# Reading an antibody interface with Orf7, one change at a time

The target is Orf7, from the Terrabacteria group.

Target sequence: MKLIGENMGRNSIKSVAQIEKLLADPWAVDLGELWEQALHNPDPDKRKLYDALWEYVIGKRQNDLISEHYFTI

Starting antibody Fv, with heavy (HC) and light (LC) chains each numbered sequentially: VH: QVQLVQSGAEVKKPGSSVKVSCKASGYILAYYIIHWVRQAPGQGLEWMGEINPIIDYTDYNQRFKGRVTITADESTSTAYMELSSLRSEDTAVYYCARQKRFNSGSLDIWGQGTLVTVSS VL: DIVMTQTPLSLSVTPGQPASISCRSSQSLLNSYGDYSLHWYLQKPGQSPQLLIYEASNRASGVPDRFSGSGSGTDFTLKISRVEAEDVGVYYCMQHVETPITFGQGTKLEIK

Every structure and outcome here comes from computational prediction rather than laboratory measurement.

## The binding loops of both chains

Problem: What does HC Ile54Ala, which shortens a hydrophobic side chain in CDR-H2, do to the complex?

Solution: Predicted stability is about the same, so the starting antibody remains the working design. Neither version has a reliable placement on the target, which leaves no contacts to interpret.

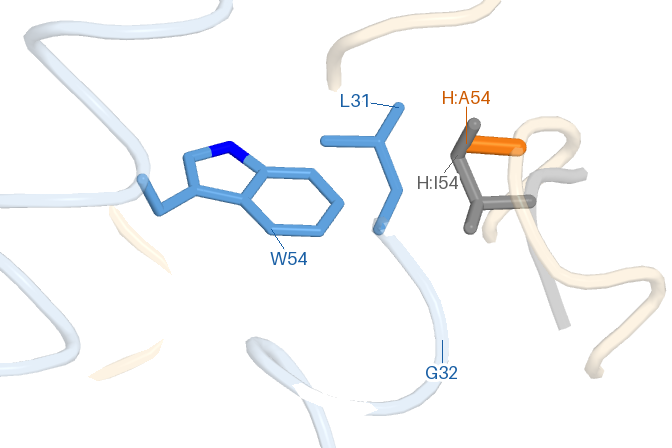
HC Ile54Ala is shown with the old side chain in gray, the new one in orange, and target Leu31, Gly32 and Trp54 in blue. Here and below, any dashes link polar atoms that lie close in one sampled model; the text counts only contacts that most of the models share.

Problem: How does a more polar ring fare in CDR-H3, with HC Phe102His?

Solution: The change is predicted to be neutral and is not kept. How the antibody docks is uncertain with either ring.

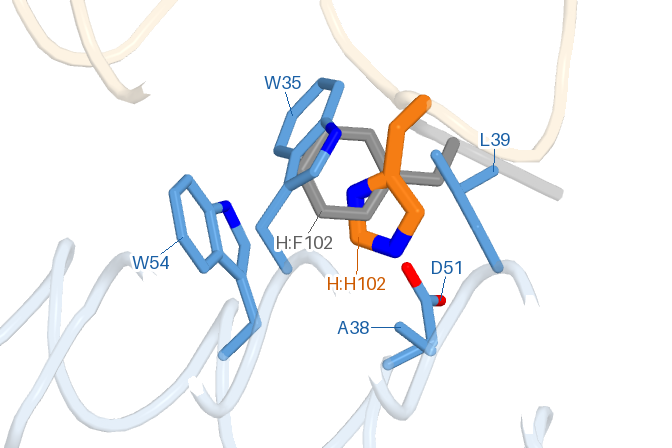
HC Phe102His appears with target Trp35, Ala38, Leu39, Asp51 and Trp54.

Problem: What if HC Lys100Asn removes a positive charge from CDR-H3?

Solution: This is predicted to destabilize the complex, so lysine stays. Its charge or length may matter, but there are no dependable contacts to explain why.

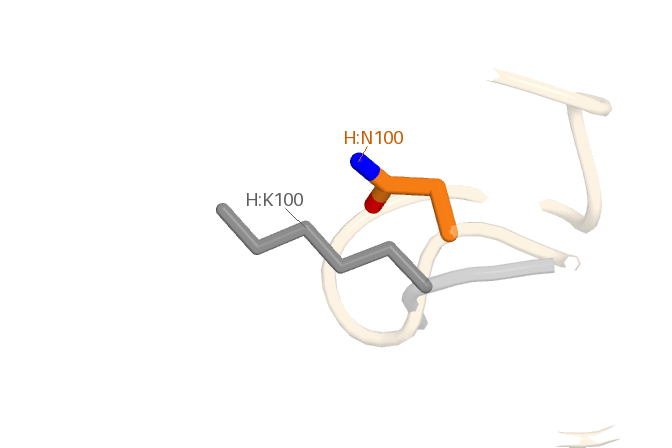
HC Lys100Asn is shown with the old binder laid onto the new pose and no target residue close enough to draw.

Problem: Does replacing an acid in CDR-L3, through LC Glu98His, matter?

Solution: It leaves predicted stability essentially unchanged and the docking unresolved. Glutamate is retained.

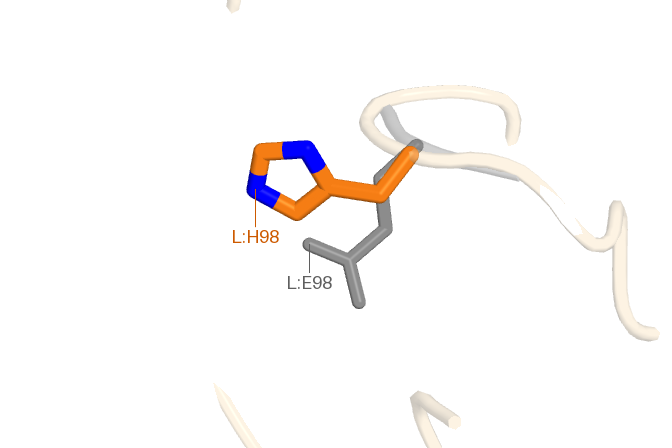
LC Glu98His is shown with no target residue near enough to draw.

Problem: LC Ser32Met puts a longer, less polar side chain in CDR-L1. What follows?

Solution: The variant is predicted to be about as stable as the working design and is set aside. Its position on the target is still unclear.

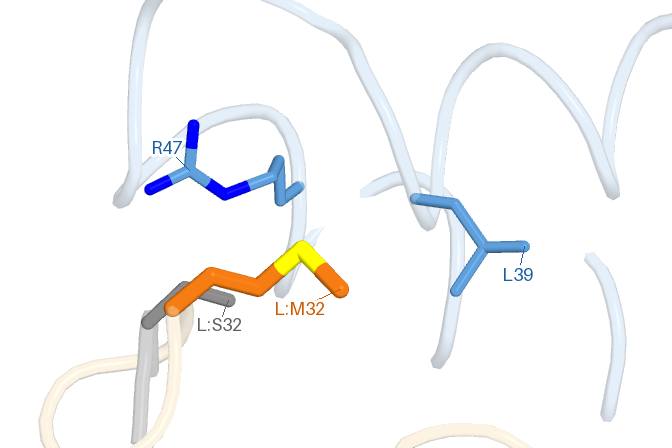
LC Ser32Met appears with target Leu39 and Arg47.

Problem: What happens when HC Tyr31Glu trades a CDR-H1 ring for an acid?

Solution: The trade is predicted to destabilize the complex, and tyrosine stays. Lost aromatic surface or added charge could be responsible, but without a trustworthy pose the two cannot be separated.

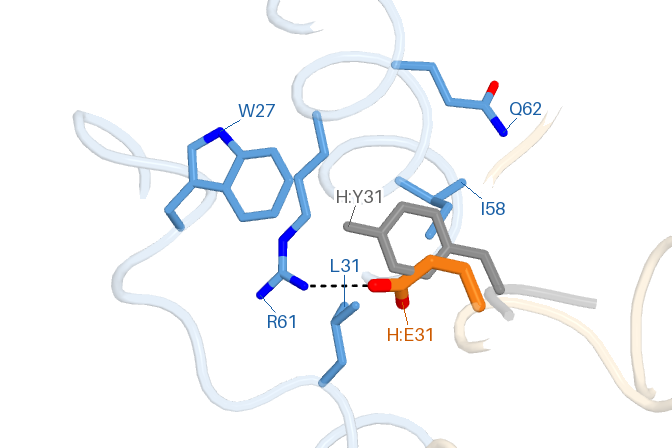
HC Tyr31Glu appears with target Trp27, Leu31, Ile58, Arg61 and Gln62.

Problem: How does HC Tyr32Ala, which cuts the neighboring side chain back to a methyl group, compare?

Solution: Destabilization is predicted, so this tyrosine also stays. No charge is added, suggesting that the ring or its hydroxyl contributes, though neither model offers reliable contacts.

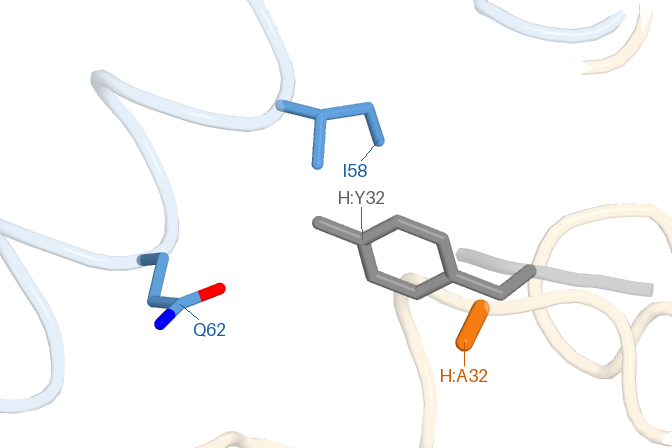
HC Tyr32Ala appears with target Ile58 and Gln62.

Problem: What about HC Tyr27Leu, another replacement of a CDR-H1 tyrosine?

Solution: Predicted stability hardly moves, and the change is dropped. Docking remains uncertain, but this position seems to accept leucine in place of a ring.

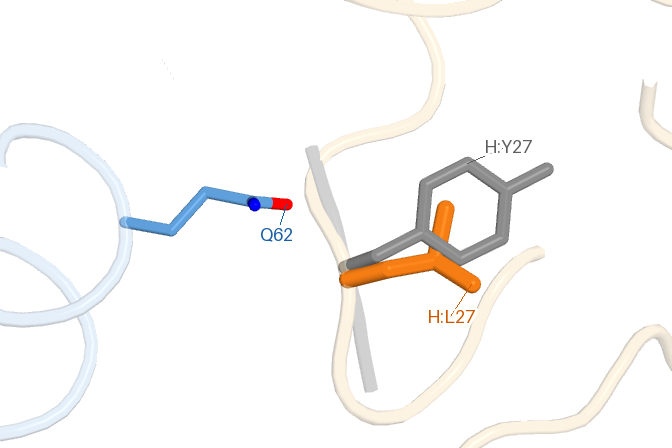
HC Tyr27Leu appears with target Gln62.

## The heavy-chain loops and the target helices

Problem: HC Asn103Ser puts a smaller polar group in CDR-H3. What is the effect?

Solution: It is predicted to stabilize the complex and joins the working design. The antibody now takes a credible pose, in which the serine rests against target Asp51 and forms both side-chain and backbone hydrogen bonds with it. A short hydroxyl side chain plausibly lets the loop settle close to this carboxylate.

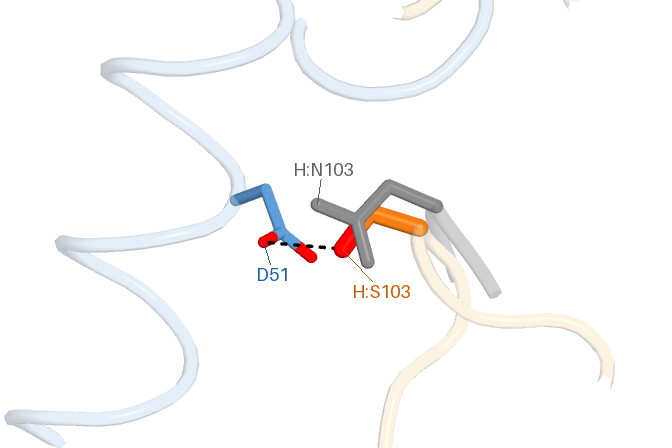
HC Asn103Ser appears with target Asp51.

Problem: What comes of placing a ring in CDR-H2 with HC Ile55Phe?

Solution: No clear shift in stability is predicted, so isoleucine stays. Isoleucine touches target Trp35, whereas phenylalanine also reaches Leu31, Gly32 and Trp54. Elsewhere, however, HC Ile28 loses target Phe71, HC Ile54 loses target Trp54, and HC Phe102 loses target Ala38. The gains and losses may cancel.

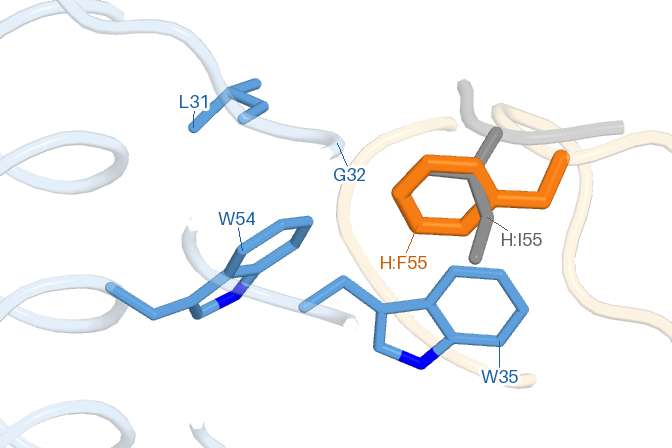
HC Ile55Phe appears with target Leu31, Gly32, Trp35 and Trp54.

Problem: How does the complex respond to HC Ile28Lys, which adds a positive charge to CDR-H1?

Solution: The change is predicted to destabilize it strongly and is discarded. Isoleucine lies against target Gln62, Leu65 and Phe71, with a backbone hydrogen bond to Gln62. With lysine, the antibody no longer docks convincingly. This largely nonpolar patch probably offers little compensation for drawing a charge out of water.

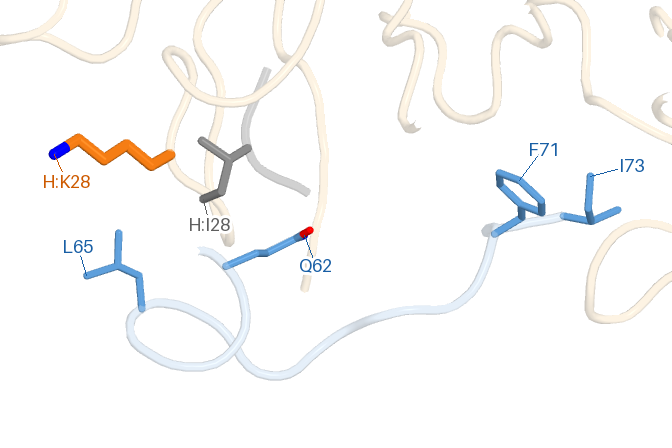
HC Ile28Lys appears with target Gln62, Leu65, Phe71 and Ile73.

Problem: What does reversing a CDR-H3 charge with HC Arg101Glu do?

Solution: A large destabilization is predicted, so arginine remains. It forms a salt bridge with target Asp51 and leans on target Glu55, while the glutamate variant has no dependable pose. Repulsion from those acids is a likely cause.

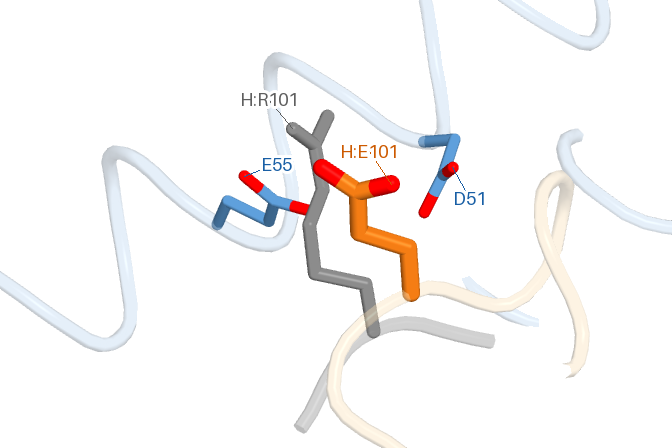
HC Arg101Glu appears with target Asp51 and Glu55.

## Around target Trp35 and Trp54

Problem: HC Asn52Phe exchanges a CDR-H2 amide for a ring. How does it fare?

Solution: The exchange is predicted to stabilize the complex and is carried forward. Asparagine contacts only target Trp35, but phenylalanine meets both Trp35 and Trp54, whose broad rings probably favor a nonpolar partner.

CDR-H3 adjusts too. HC Arg101 gains a salt bridge with target Glu55 and HC Phe102 reaches target Leu39, while HC Ser103 loses its backbone hydrogen bond to target Asp51. The benefit may therefore extend beyond the new ring's own contacts.

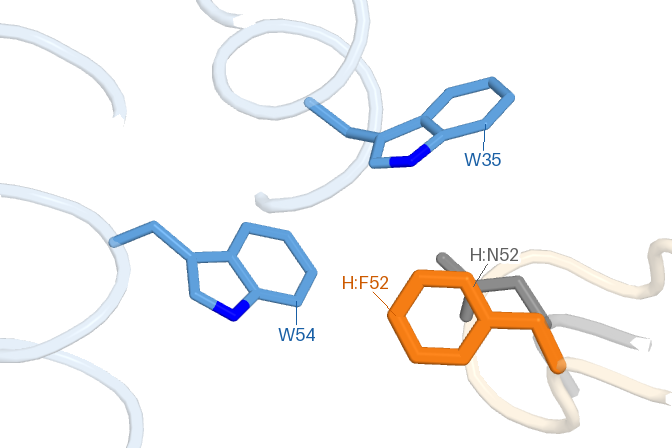
HC Asn52Phe appears with target Trp35 and Trp54.

Problem: What is the effect of adding a hydroxyl in CDR-H3 with HC Phe102Tyr?

Solution: It is predicted to destabilize the complex severely, and phenylalanine stays. That ring nestles among target Trp35, Ala38, Leu39 and Trp54, whereas the tyrosine variant cannot be placed reliably. The site may lack room for the hydroxyl. The smaller, polar histidine is neutral in the starting antibody, although uncertain docking there limits the comparison.

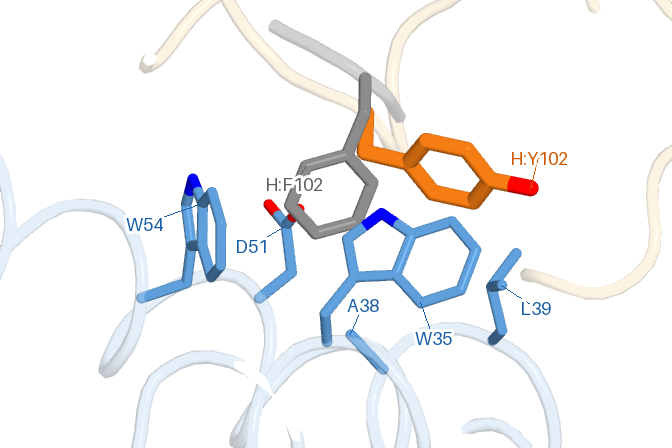
HC Phe102Tyr appears with target Trp35, Ala38, Leu39, Asp51 and Trp54.

Problem: What if HC Phe102Val puts a small, branched side chain there instead?

Solution: Valine is predicted to destabilize the complex, less severely than tyrosine, and is not adopted. It keeps contact with target Trp35, Leu39 and Trp54 but loses Ala38. HC Ser103 regains its backbone hydrogen bond to target Asp51, apparently too little to offset a less completely filled site.

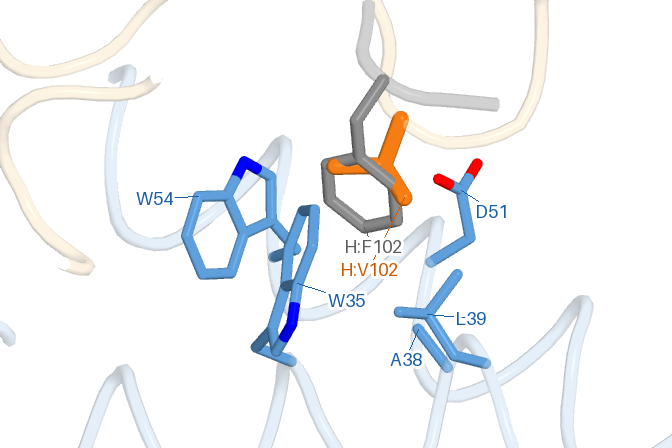
HC Phe102Val appears with target Trp35, Ala38, Leu39, Asp51 and Trp54.

Problem: What does HC Ile55Phe do in the current working design?

Solution: This time it is predicted to stabilize the complex, and it is kept. Isoleucine here touches target Trp35 and Trp54, and phenylalanine adds Leu31 and Gly32. In exchange, HC Ile54 loses target Trp54, HC Phe102 loses target Leu39, and HC Arg101 loses its salt bridge with target Glu55.

Only HC Asn52Phe separates this variant from the earlier neutral one, so the benefit depends on that neighbor. Perhaps the two rings together fit the tryptophan surface better.

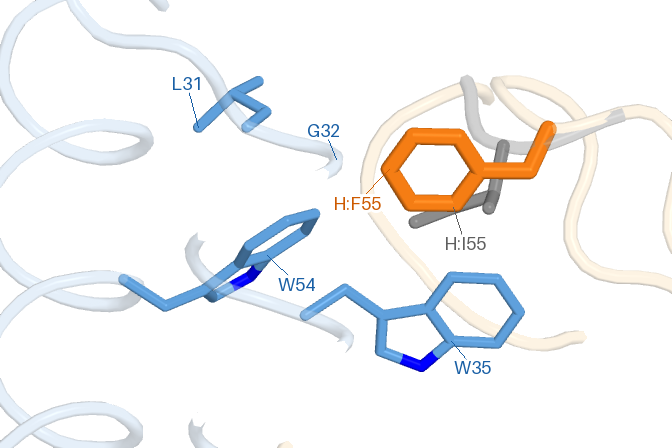
HC Ile55Phe is shown alongside target Leu31, Gly32, Trp35 and Trp54.

Problem: How does HC Phe55Val, at the same CDR-H2 position, compare?

Solution: The prediction is a destabilized complex, so phenylalanine remains. Valine touches only target Trp35, giving up Leu31, Gly32 and Trp54. Although HC Ile54 recovers its contact with target Trp54, valine seems too short to cover this surface.

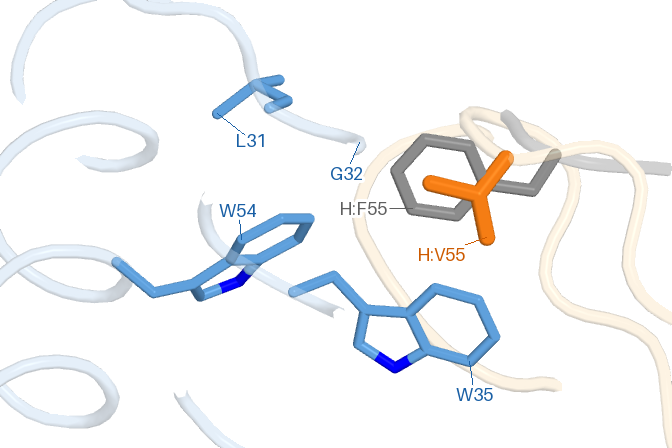
HC Phe55Val appears with target Leu31, Gly32, Trp35 and Trp54.

## The whole interface

The best design carries HC Asn52Phe, HC Ile55Phe and HC Asn103Ser. Its complex is predicted to be far more stable than the starting one, with moderate confidence in the modelled interface.

Final sequence: VH: QVQLVQSGAEVKKPGSSVKVSCKASGYILAYYIIHWVRQAPGQGLEWMGEIFPIFDYTDYNQRFKGRVTITADESTSTAYMELSSLRSEDTAVYYCARQKRFSSGSLDIWGQGTLVTVSS VL: DIVMTQTPLSLSVTPGQPASISCRSSQSLLNSYGDYSLHWYLQKPGQSPQLLIYEASNRASGVPDRFSGSGSGTDFTLKISRVEAEDVGVYYCMQHVETPITFGQGTKLEIK

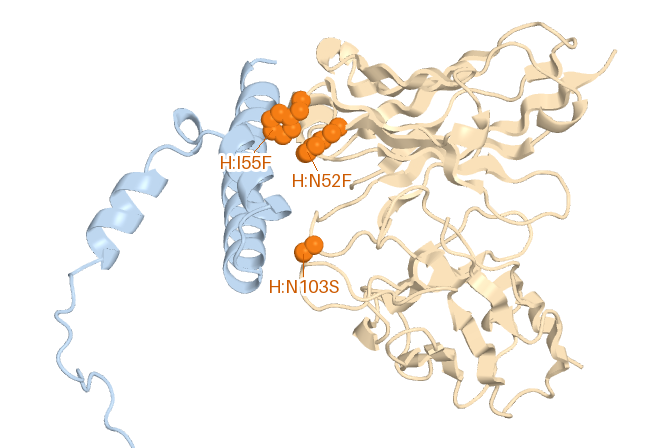
The whole final complex shows the target in pale blue, the binder in pale orange, and side chains that differ from the start as orange spheres.

Around target Trp35 and Trp54, the predictions favor phenylalanine at HC positions 52, 55 and 102, with the ring at 55 helping once HC Phe52 is present. At target Asp51 and Glu55, they favor the positive charge of HC Arg101, with the small HC Ser103 donating a hydrogen bond to Asp51.

Along the target helix from Ile58 to Leu65, they favor hydrophobic HC Ile28 and aromatic HC Tyr31 and Tyr32. In the final model both tyrosines lie against target Ile58 and Gln62, and HC Tyr32 hydrogen-bonds to Gln62, which may explain the cost of replacing them. HC Lys100 is also preferred to asparagine, for reasons the contacts do not reveal.

Other modelled contacts have less evidence for their importance. HC Tyr57 touches target Trp35, LC Tyr33 engages target Ala38, Arg47 and Lys48, and LC Asp35 forms a salt bridge with target Lys48. LC Ser32 makes a backbone hydrogen bond to target Arg47.

Above all, the predictions argue against lysine at HC 28, an acid at HC 101 and tyrosine at HC 102. They also disfavor glutamate at HC 31, alanine at HC 32, and shrinking the ring at HC 55 or HC 102 to valine.